Residue replacements in a minibinder against receptor-type tyrosine-protein phosphatase beta

The target is a fibronectin type-III domain of human receptor-type tyrosine-protein phosphatase beta.

Target sequence: QVTDLHVANQGMTSSLFTNWTQAQGDVEFYQVLLIHENVVIKNESISSETSRYSFHSLKSGSLYSVVVTTVSGGISSRQVVVEGRT

Starting binder sequence: SKRRRYRLELVYRDEDGKERTLFIEIEVDEDGLIKAVIDPFPVKSAEEKKRLQILTLQAIRELLRAKGEDPLEIFKKVIPELEVISAKHIEVQ

Backbone model:
Amino acid sequence: QVTDLHVANQGMTSSLFTNWTQAQGDVEFYQVLLIHENVVIKNESISSETSRYSFHSLKSGSLYSVVVTTVSGGISSRQVVVEGRT
Amino acid sequence: SKRRRYRLELVYRDEDGKERTLFIEIEVDEDGLIKAVIDPFPVKSAEEKKRLQILTLQAIRELLRAKGEDPLEIFKKVIPELEVISAKHIEVQ
């Protein structure tokens, strides 16, 4: 699983910046989900060499959930969820 | 800063009739924002996995809002298609 998952707007009203500590071991990629109002609005596969991802063009002042899992051999890790507000 | 941590043990019966145990760790910061670590669901469908992820998050939010309600009743209400057998709150703080 990833550790230290962090989500912040960095002072921007329509963006969320996500970062984490790279998982150790054999990681093929990270799956990153963005959830708003109980709907997955983004589903991204991110290179295992990257430990960050940013979302843009979001609704301001809104609550979002970011879910990150590591994927290796078609098997997902424990899900790490962090809420963030624009 | 004051943070609250919770651990939940969920036992449910999957579609094959097997009992599964799933642990959910929850941390709530001073602003009420949630951080959670959730065991993976042993489902093969990507659509079902995403649906269960959303419903599990909804159940967590309801559990935190509804002080004193039985976690089992909350999970049964929010995820009726998941045959939840027991839900135990294991307080860590």

Every structure and binding outcome described here is predicted by computation rather than measured.

1. What do Ile38Gln and Arg61His do to the starting binder? Ile38, in strand 3, pairs backbones with target Gln79 and rests against it, while Arg61, in helix 1, forms a salt bridge with target Glu83 and hydrogen bonds to target Asn38 and Ser65. Computed binding goes down sharply, so the starting binder remains the working design. The variant cannot be placed reliably on the target. Histidine may be too short and too weakly charged to replace arginine, and glutamine may pack less well than isoleucine.

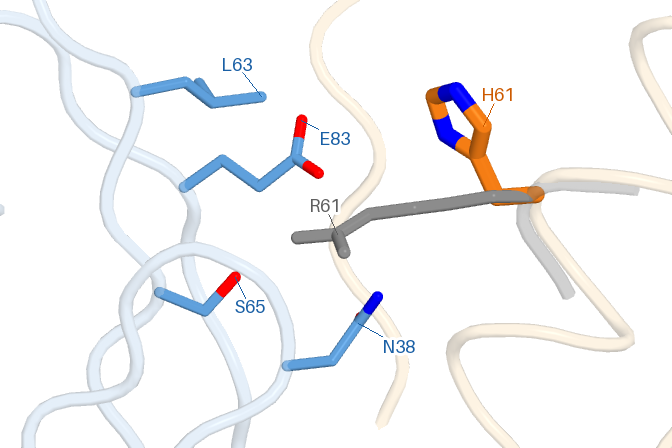
Arg61His, overlaid on the earlier pose near target Asn38, Ser65 and Glu83, with the old side chain gray, the new one orange and target residues blue. Throughout, dashed lines are the polar contacts of just the one model drawn; the text follows the consensus of the predictions, so the two can differ.

2. How does the binder fare with Ile34Thr and Leu57Ile? Ile34, in strand 3, lies against target Glu83 and bonds to it through its backbone; Leu57, in helix 1, grazes target Ser65 and Val81. Computed binding goes down, and neither replacement is kept. Ile57 settles against target Val81, but Thr34 retains only the backbone pairing. The smaller, more polar threonine probably covers Glu83 less well.

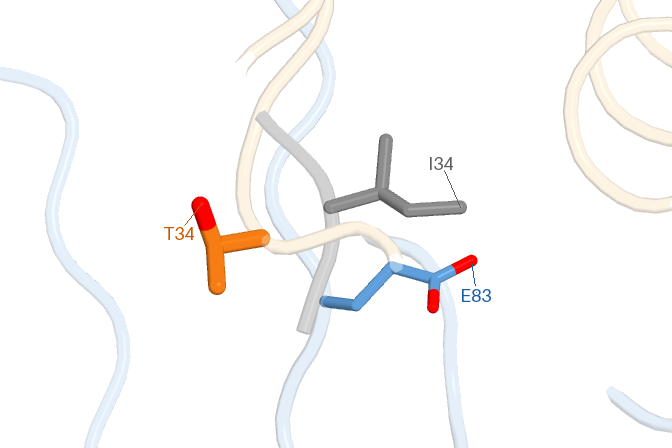
Ile34Thr beside target Glu83.

3. What follows from Lys49Leu, Ile54Val and Leu57Ile, all in helix 1? Lys49 hydrogen bonds to target Ser76, Ile54 contacts target Asn38 and Val40, and Leu57 skims target Ser65 and Val81. Computed binding goes up, making this the working design. Leu49 makes little contact, Val54 meets target Ile35 and Asn38, and Ile57 meets target Val81. Binder Ile38 and Phe41 gain contacts with target Gln79, as does binder Lys50 with target Leu33. The helix may sit better on this partly hydrophobic surface, though no single replacement can be credited.

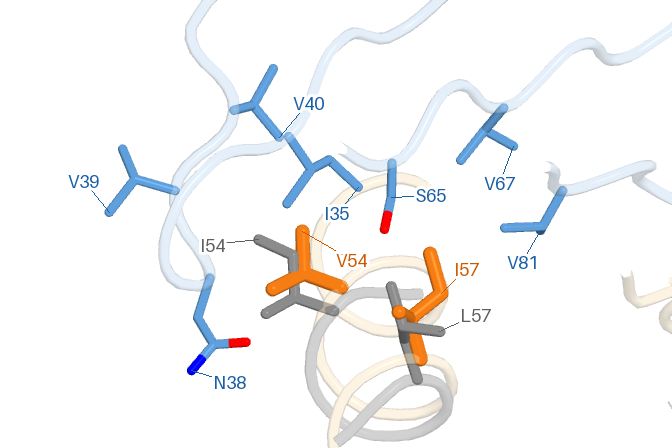
Ile54Val and Leu57Ile among target Ile35, Asn38, Val40 and Val81.

4. What is the effect of Lys35Met, Asp39Met and Leu49His? Lys35, in strand 3, leans on target Val82, loop residue Asp39 forms a salt bridge with target Arg78, and Leu49 brushes target Ser76 and Gln79. Computed binding goes down, and the working design stands. Met35 keeps the Val82 contact and His49 reaches Gln79, but Arg78 loses its salt bridges to binder positions 25 and 39. Removing the acid is a plausible cost, as are the Gln79 contacts lost by binder Ile38 and Phe41.

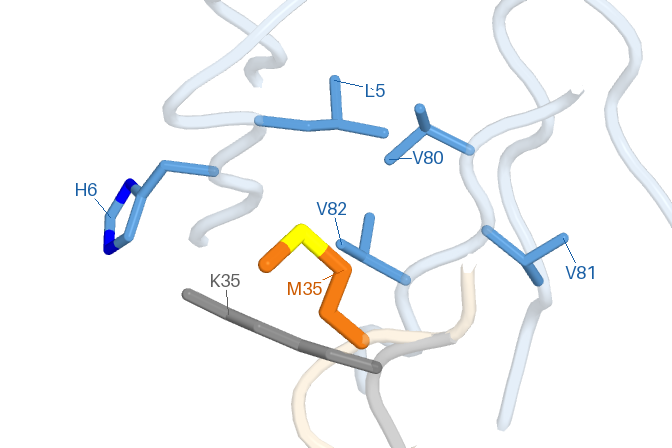
Lys35Met near target Leu5, His6 and Val82.

5. Which way do Leu33Phe, Ala36Thr and Lys50Leu move the prediction? In strand 3, binder Leu33 touches target Glu83 and Ala36 pairs backbones with target Val81; helix residue Lys50 touches the target's own Leu33. Computed binding goes far down, and the variant is dropped. Phe33 adds target Leu63 and Leu50 adds target Val40, yet binder Ile38 and Asp39 lose hydrogen bonds to target Gln79, and Val54 leaves target Ile35. Added bulk may shift the binder out of position.

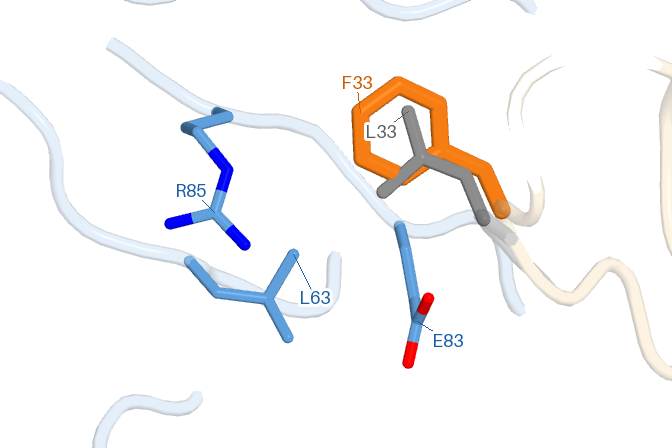
Leu33Phe near target Leu63, Glu83 and Arg85.

6. What happens with Lys35Arg and Pro40Glu? Lys35 rests on target Val82, and loop residue Pro40 on target Ser77 and Arg78. Computed binding goes up, and both replacements carry forward. Arg35 keeps the Val82 contact and hydrogen bonds to the backbone of target Leu5. Glu40 touches only Ser77, and binder Glu25 loses its salt bridge to Arg78. Arginine's long reach and hydrogen bond donors may outweigh these losses, although Glu40 could also contribute.

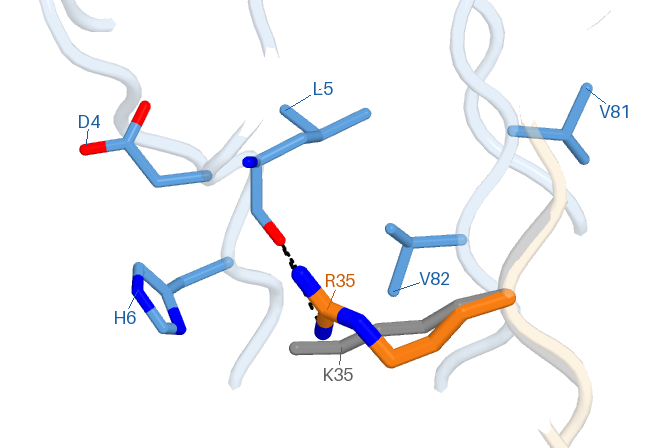
Lys35Arg near target Asp4, Leu5 and Val82.

7. How do Ala36Ser and Arg61Val compare with the working design? Ala36 pairs with target Val81, while Arg61 bonds to target Ser65 and offsets the charge of target Glu83. Computed binding goes down steeply, and both are discarded. No dependable bound arrangement emerges. Valine has neither arginine's reach nor its charge, which, together with variant 1, suggests that the salt bridge matters. Both variants also alter strand 3, however.

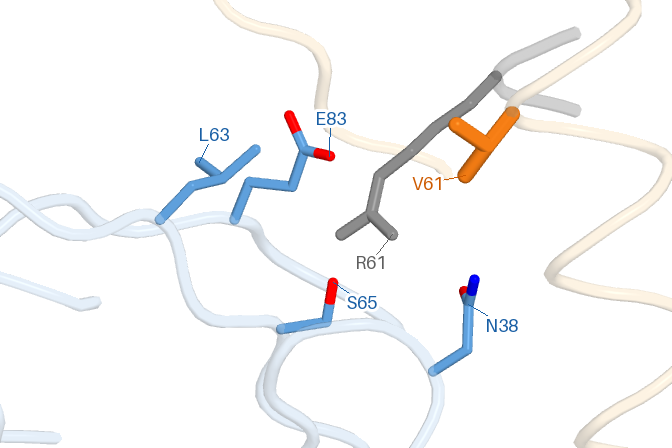
Arg61Val, overlaid on the earlier pose near target Asn38, Ser65 and Glu83.

8. What comes of Leu33Gln and Leu49Gly? Binder Leu33 lies against target Glu83, and Leu49 only just reaches target Ser76 and Gln79. The pair sends computed binding far down and is set aside. Gln33 makes only glancing contacts and Gly49 has none that persist, while binder Ile38 and Asp39 lose hydrogen bonds to Gln79. Glutamine gives up nonpolar surface, and glycine may loosen the helix.

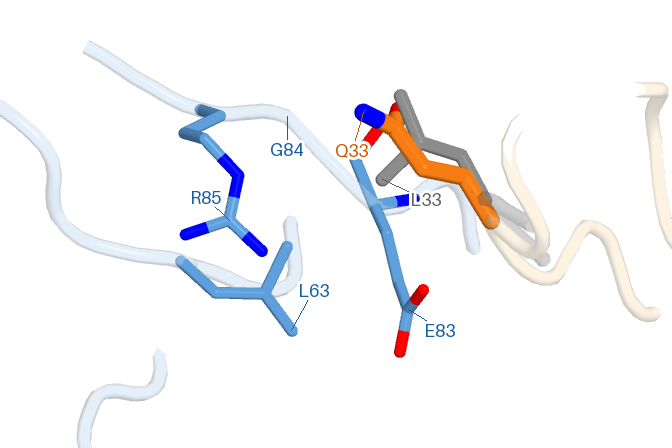
Leu33Gln near target Glu83, Gly84 and Arg85.

9. What do Ile38Val and Ile57Leu change? Ile38 both packs against and hydrogen bonds to target Gln79, and Ile57 sits on target Ser65 and Val81. Computed binding goes down greatly, so both isoleucines stay. Val38 keeps only its backbone pairing, Leu57 moves to target Ile35, and binder Phe41 leaves Gln79. Both replacements remain hydrophobic, so side-chain size and branching probably explain the difference.

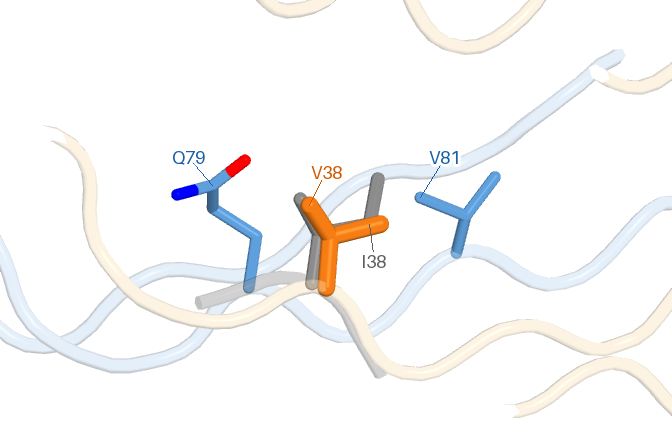
Ile38Val beside target Gln79 and Val81.

10. How does strand 3 respond to Arg35Ile and Val37Ile? Arg35 contacts target Leu5 and Val82, while Val37 grazes target Arg78, Gln79 and Val80. Computed binding goes down, leaving the working design as it is. Ile37 now rests on Arg78 and Ile35 still touches Val82. An isoleucine side chain cannot hydrogen bond to the Leu5 backbone, which is the likely cost.

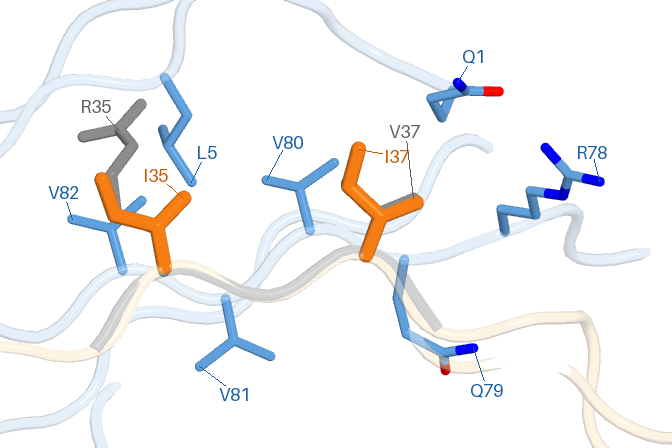
Arg35Ile and Val37Ile near target Leu5, Arg78, Val80 and Val82.

11. What results from Val37Leu and His89Lys? Val37 has only light contact with target Arg78 through Val80, and His89, in strand 4, has no lasting contact. Computed binding goes up, and this becomes the working design. Leu37 packs against target Thr3, Arg78 and Val80, while Lys89 still has no steady partner. Leucine's extra length probably fills space that valine leaves open, though an indirect effect of Lys89 is possible.

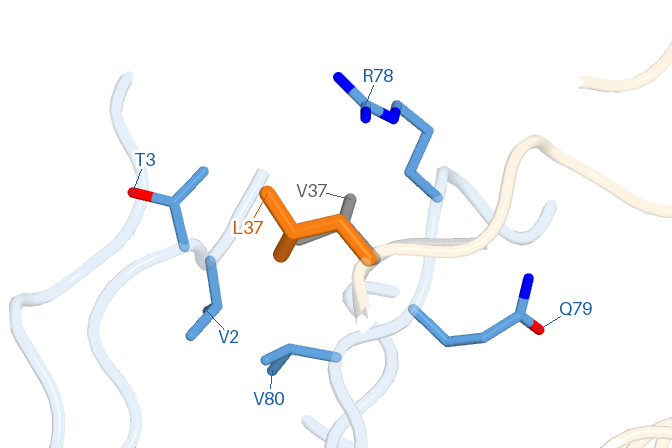
Val37Leu among target Thr3, Arg78 and Val80.

12. Where do Ile34Ser and Asp39Phe lead? Ile34 covers target Glu83, and Asp39 bonds to target Arg78 and Gln79. Computed binding goes down sharply, and neither is retained. Ser34 keeps only the backbone pairing, Phe39 touches Arg78 without a salt bridge, and binder positions 38, 39 and 53 lose hydrogen bonds to Gln79. As variants 2 and 4 suggest, position 34 seems to need hydrophobic bulk and position 39 a negative charge.

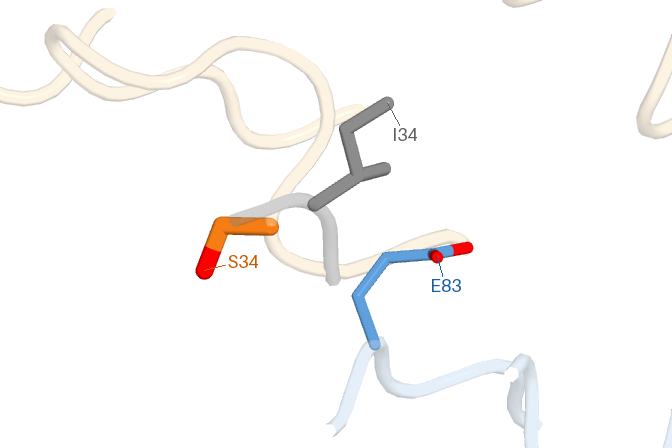
Ile34Ser beside target Glu83.

13. What about Ala36Ile and Leu37Met? Ala36 pairs with target Val81, and Leu37 spans target Thr3, Arg78 and Val80. With these, computed binding goes down, so the working design holds. Ile36 adds packing against Val81, but Met37 loses Arg78, and binder Ile38, Phe41 and Gln53 lose contacts with target Gln79. A larger residue at position 36 may disturb its neighbours, as threonine may in variant 5.

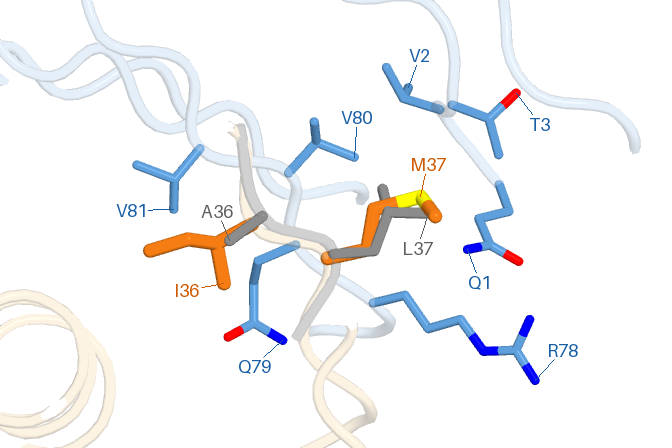
Leu37Met and Ala36Ile near target Thr3, Arg78, Val80 and Val81.

14. How do Ala36Gly and Leu49Asn fare? Ala36 bonds to the backbone of target Val81, and Leu49 brushes target Ser76 and Gln79. Computed binding goes far down, and the variant is left behind. Gly36 keeps the pairing and Asn49 grazes Gln79, but binder Leu37 leaves target Thr3, and Ile38 and Asp39 lose hydrogen bonds to Gln79. Contacts at the replaced positions explain little. Glycine may make the strand too flexible, and asparagine generally suits helices less than leucine does.

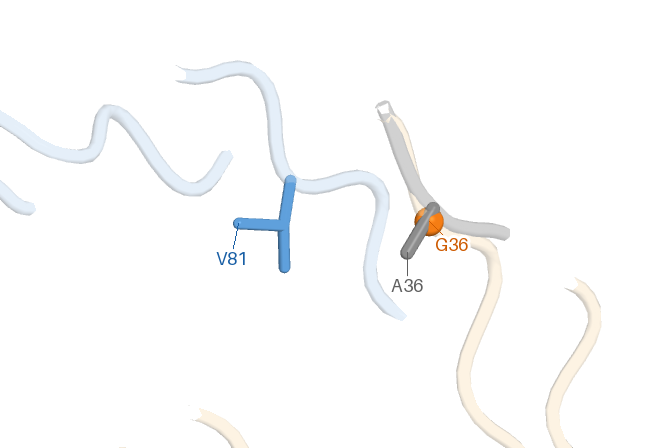
Ala36Gly beside target Val81.

15. What is predicted for Ile38Leu with Gln58Arg? Ile38 lies against target Gln79, and helix residue Gln58 against target Asn38. Computed binding goes down steeply, and neither is adopted. Arg58 still touches Asn38, but Leu38 retains only backbone pairing, and binder Phe41 leaves Gln79. Valine shows the same losses in variant 9, suggesting that this site prefers isoleucine's particular shape.

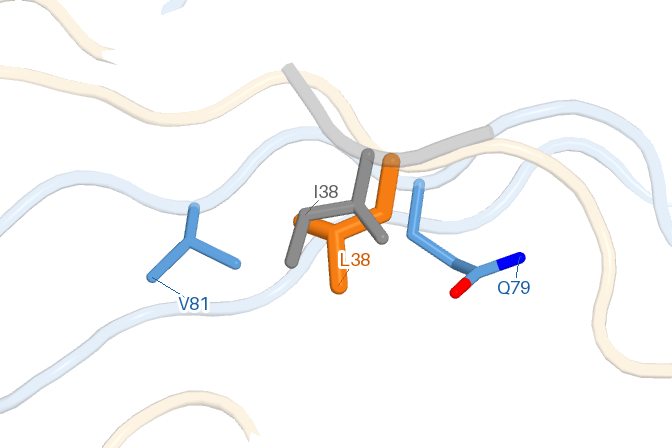
Ile38Leu beside target Gln79 and Val81.

16. What do Ile34Asn, Arg35Val and Gln58His do together? Ile34 pairs with target Glu83, Arg35 contacts target Leu5 and Val82, and Gln58 touches target Asn38. They take computed binding far down, and the working design is unchanged. Val35 and His58 preserve the packing at their sites, but the Leu5 hydrogen bond disappears and Asn34 loses even its backbone pairing. This end of strand 3 probably frays away from the target.

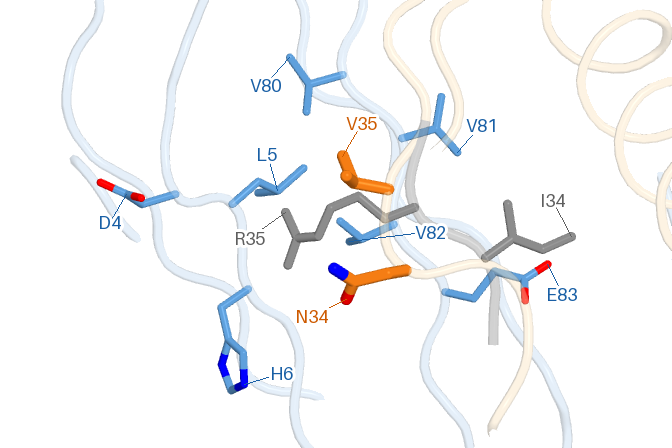
Arg35Val and Ile34Asn near target Leu5, Val82 and Glu83.

The best design overall is variant 11, with computed binding far above that of the starting binder. It carries Lys35Arg, Val37Leu, Pro40Glu, Lys49Leu, Ile54Val, Leu57Ile and His89Lys.

Final sequence: SKRRRYRLELVYRDEDGKERTLFIEIEVDEDGLIRALIDEFPVKSAEELKRLQVLTIQAIRELLRAKGEDPLEIFKKVIPELEVISAKKIEVQ

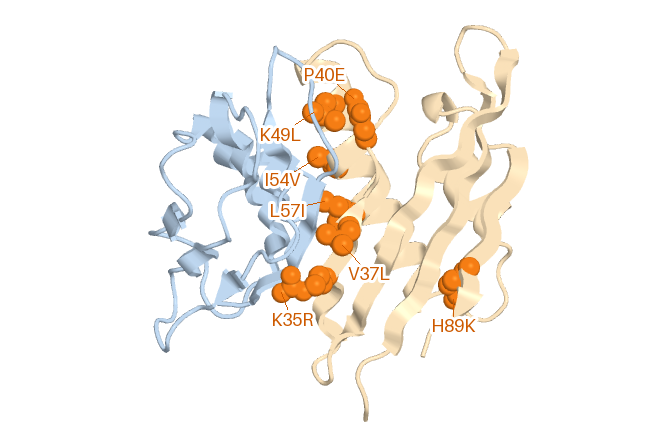
The final complex, with the target pale blue, the binder pale orange and side chains that differ from the start as orange spheres.

The predictions favor a binder whose strand 3 pairs with the target's strand, joining binder positions 34, 36 and 38 to target Glu83, Val81 and Gln79. They prefer isoleucine at 34 and 38 for packing, a compact alanine at 36, and leucine at 33 and 37. Charged side chains secure this strand: binder Arg35 reaches the backbone of target Leu5, Asp39 and, less consistently, Glu25 pair with target Arg78, and Arg61 pairs with target Glu83. In helix 1, the favored combination is Leu49 with Val54 against target Ile35 and Ile57 against target Val81, while Gln53 helps hold target Gln79.

Because every variant combines replacements, these preferences are inferences. The predictions argue against polar residues at binder positions 33, 34 and 38, glycine at 36 or 49, extra bulk at 36, and loss of charge at 35, 39 or 61. They also disfavor new packing that comes at the expense of the hydrogen bonds around target Gln79.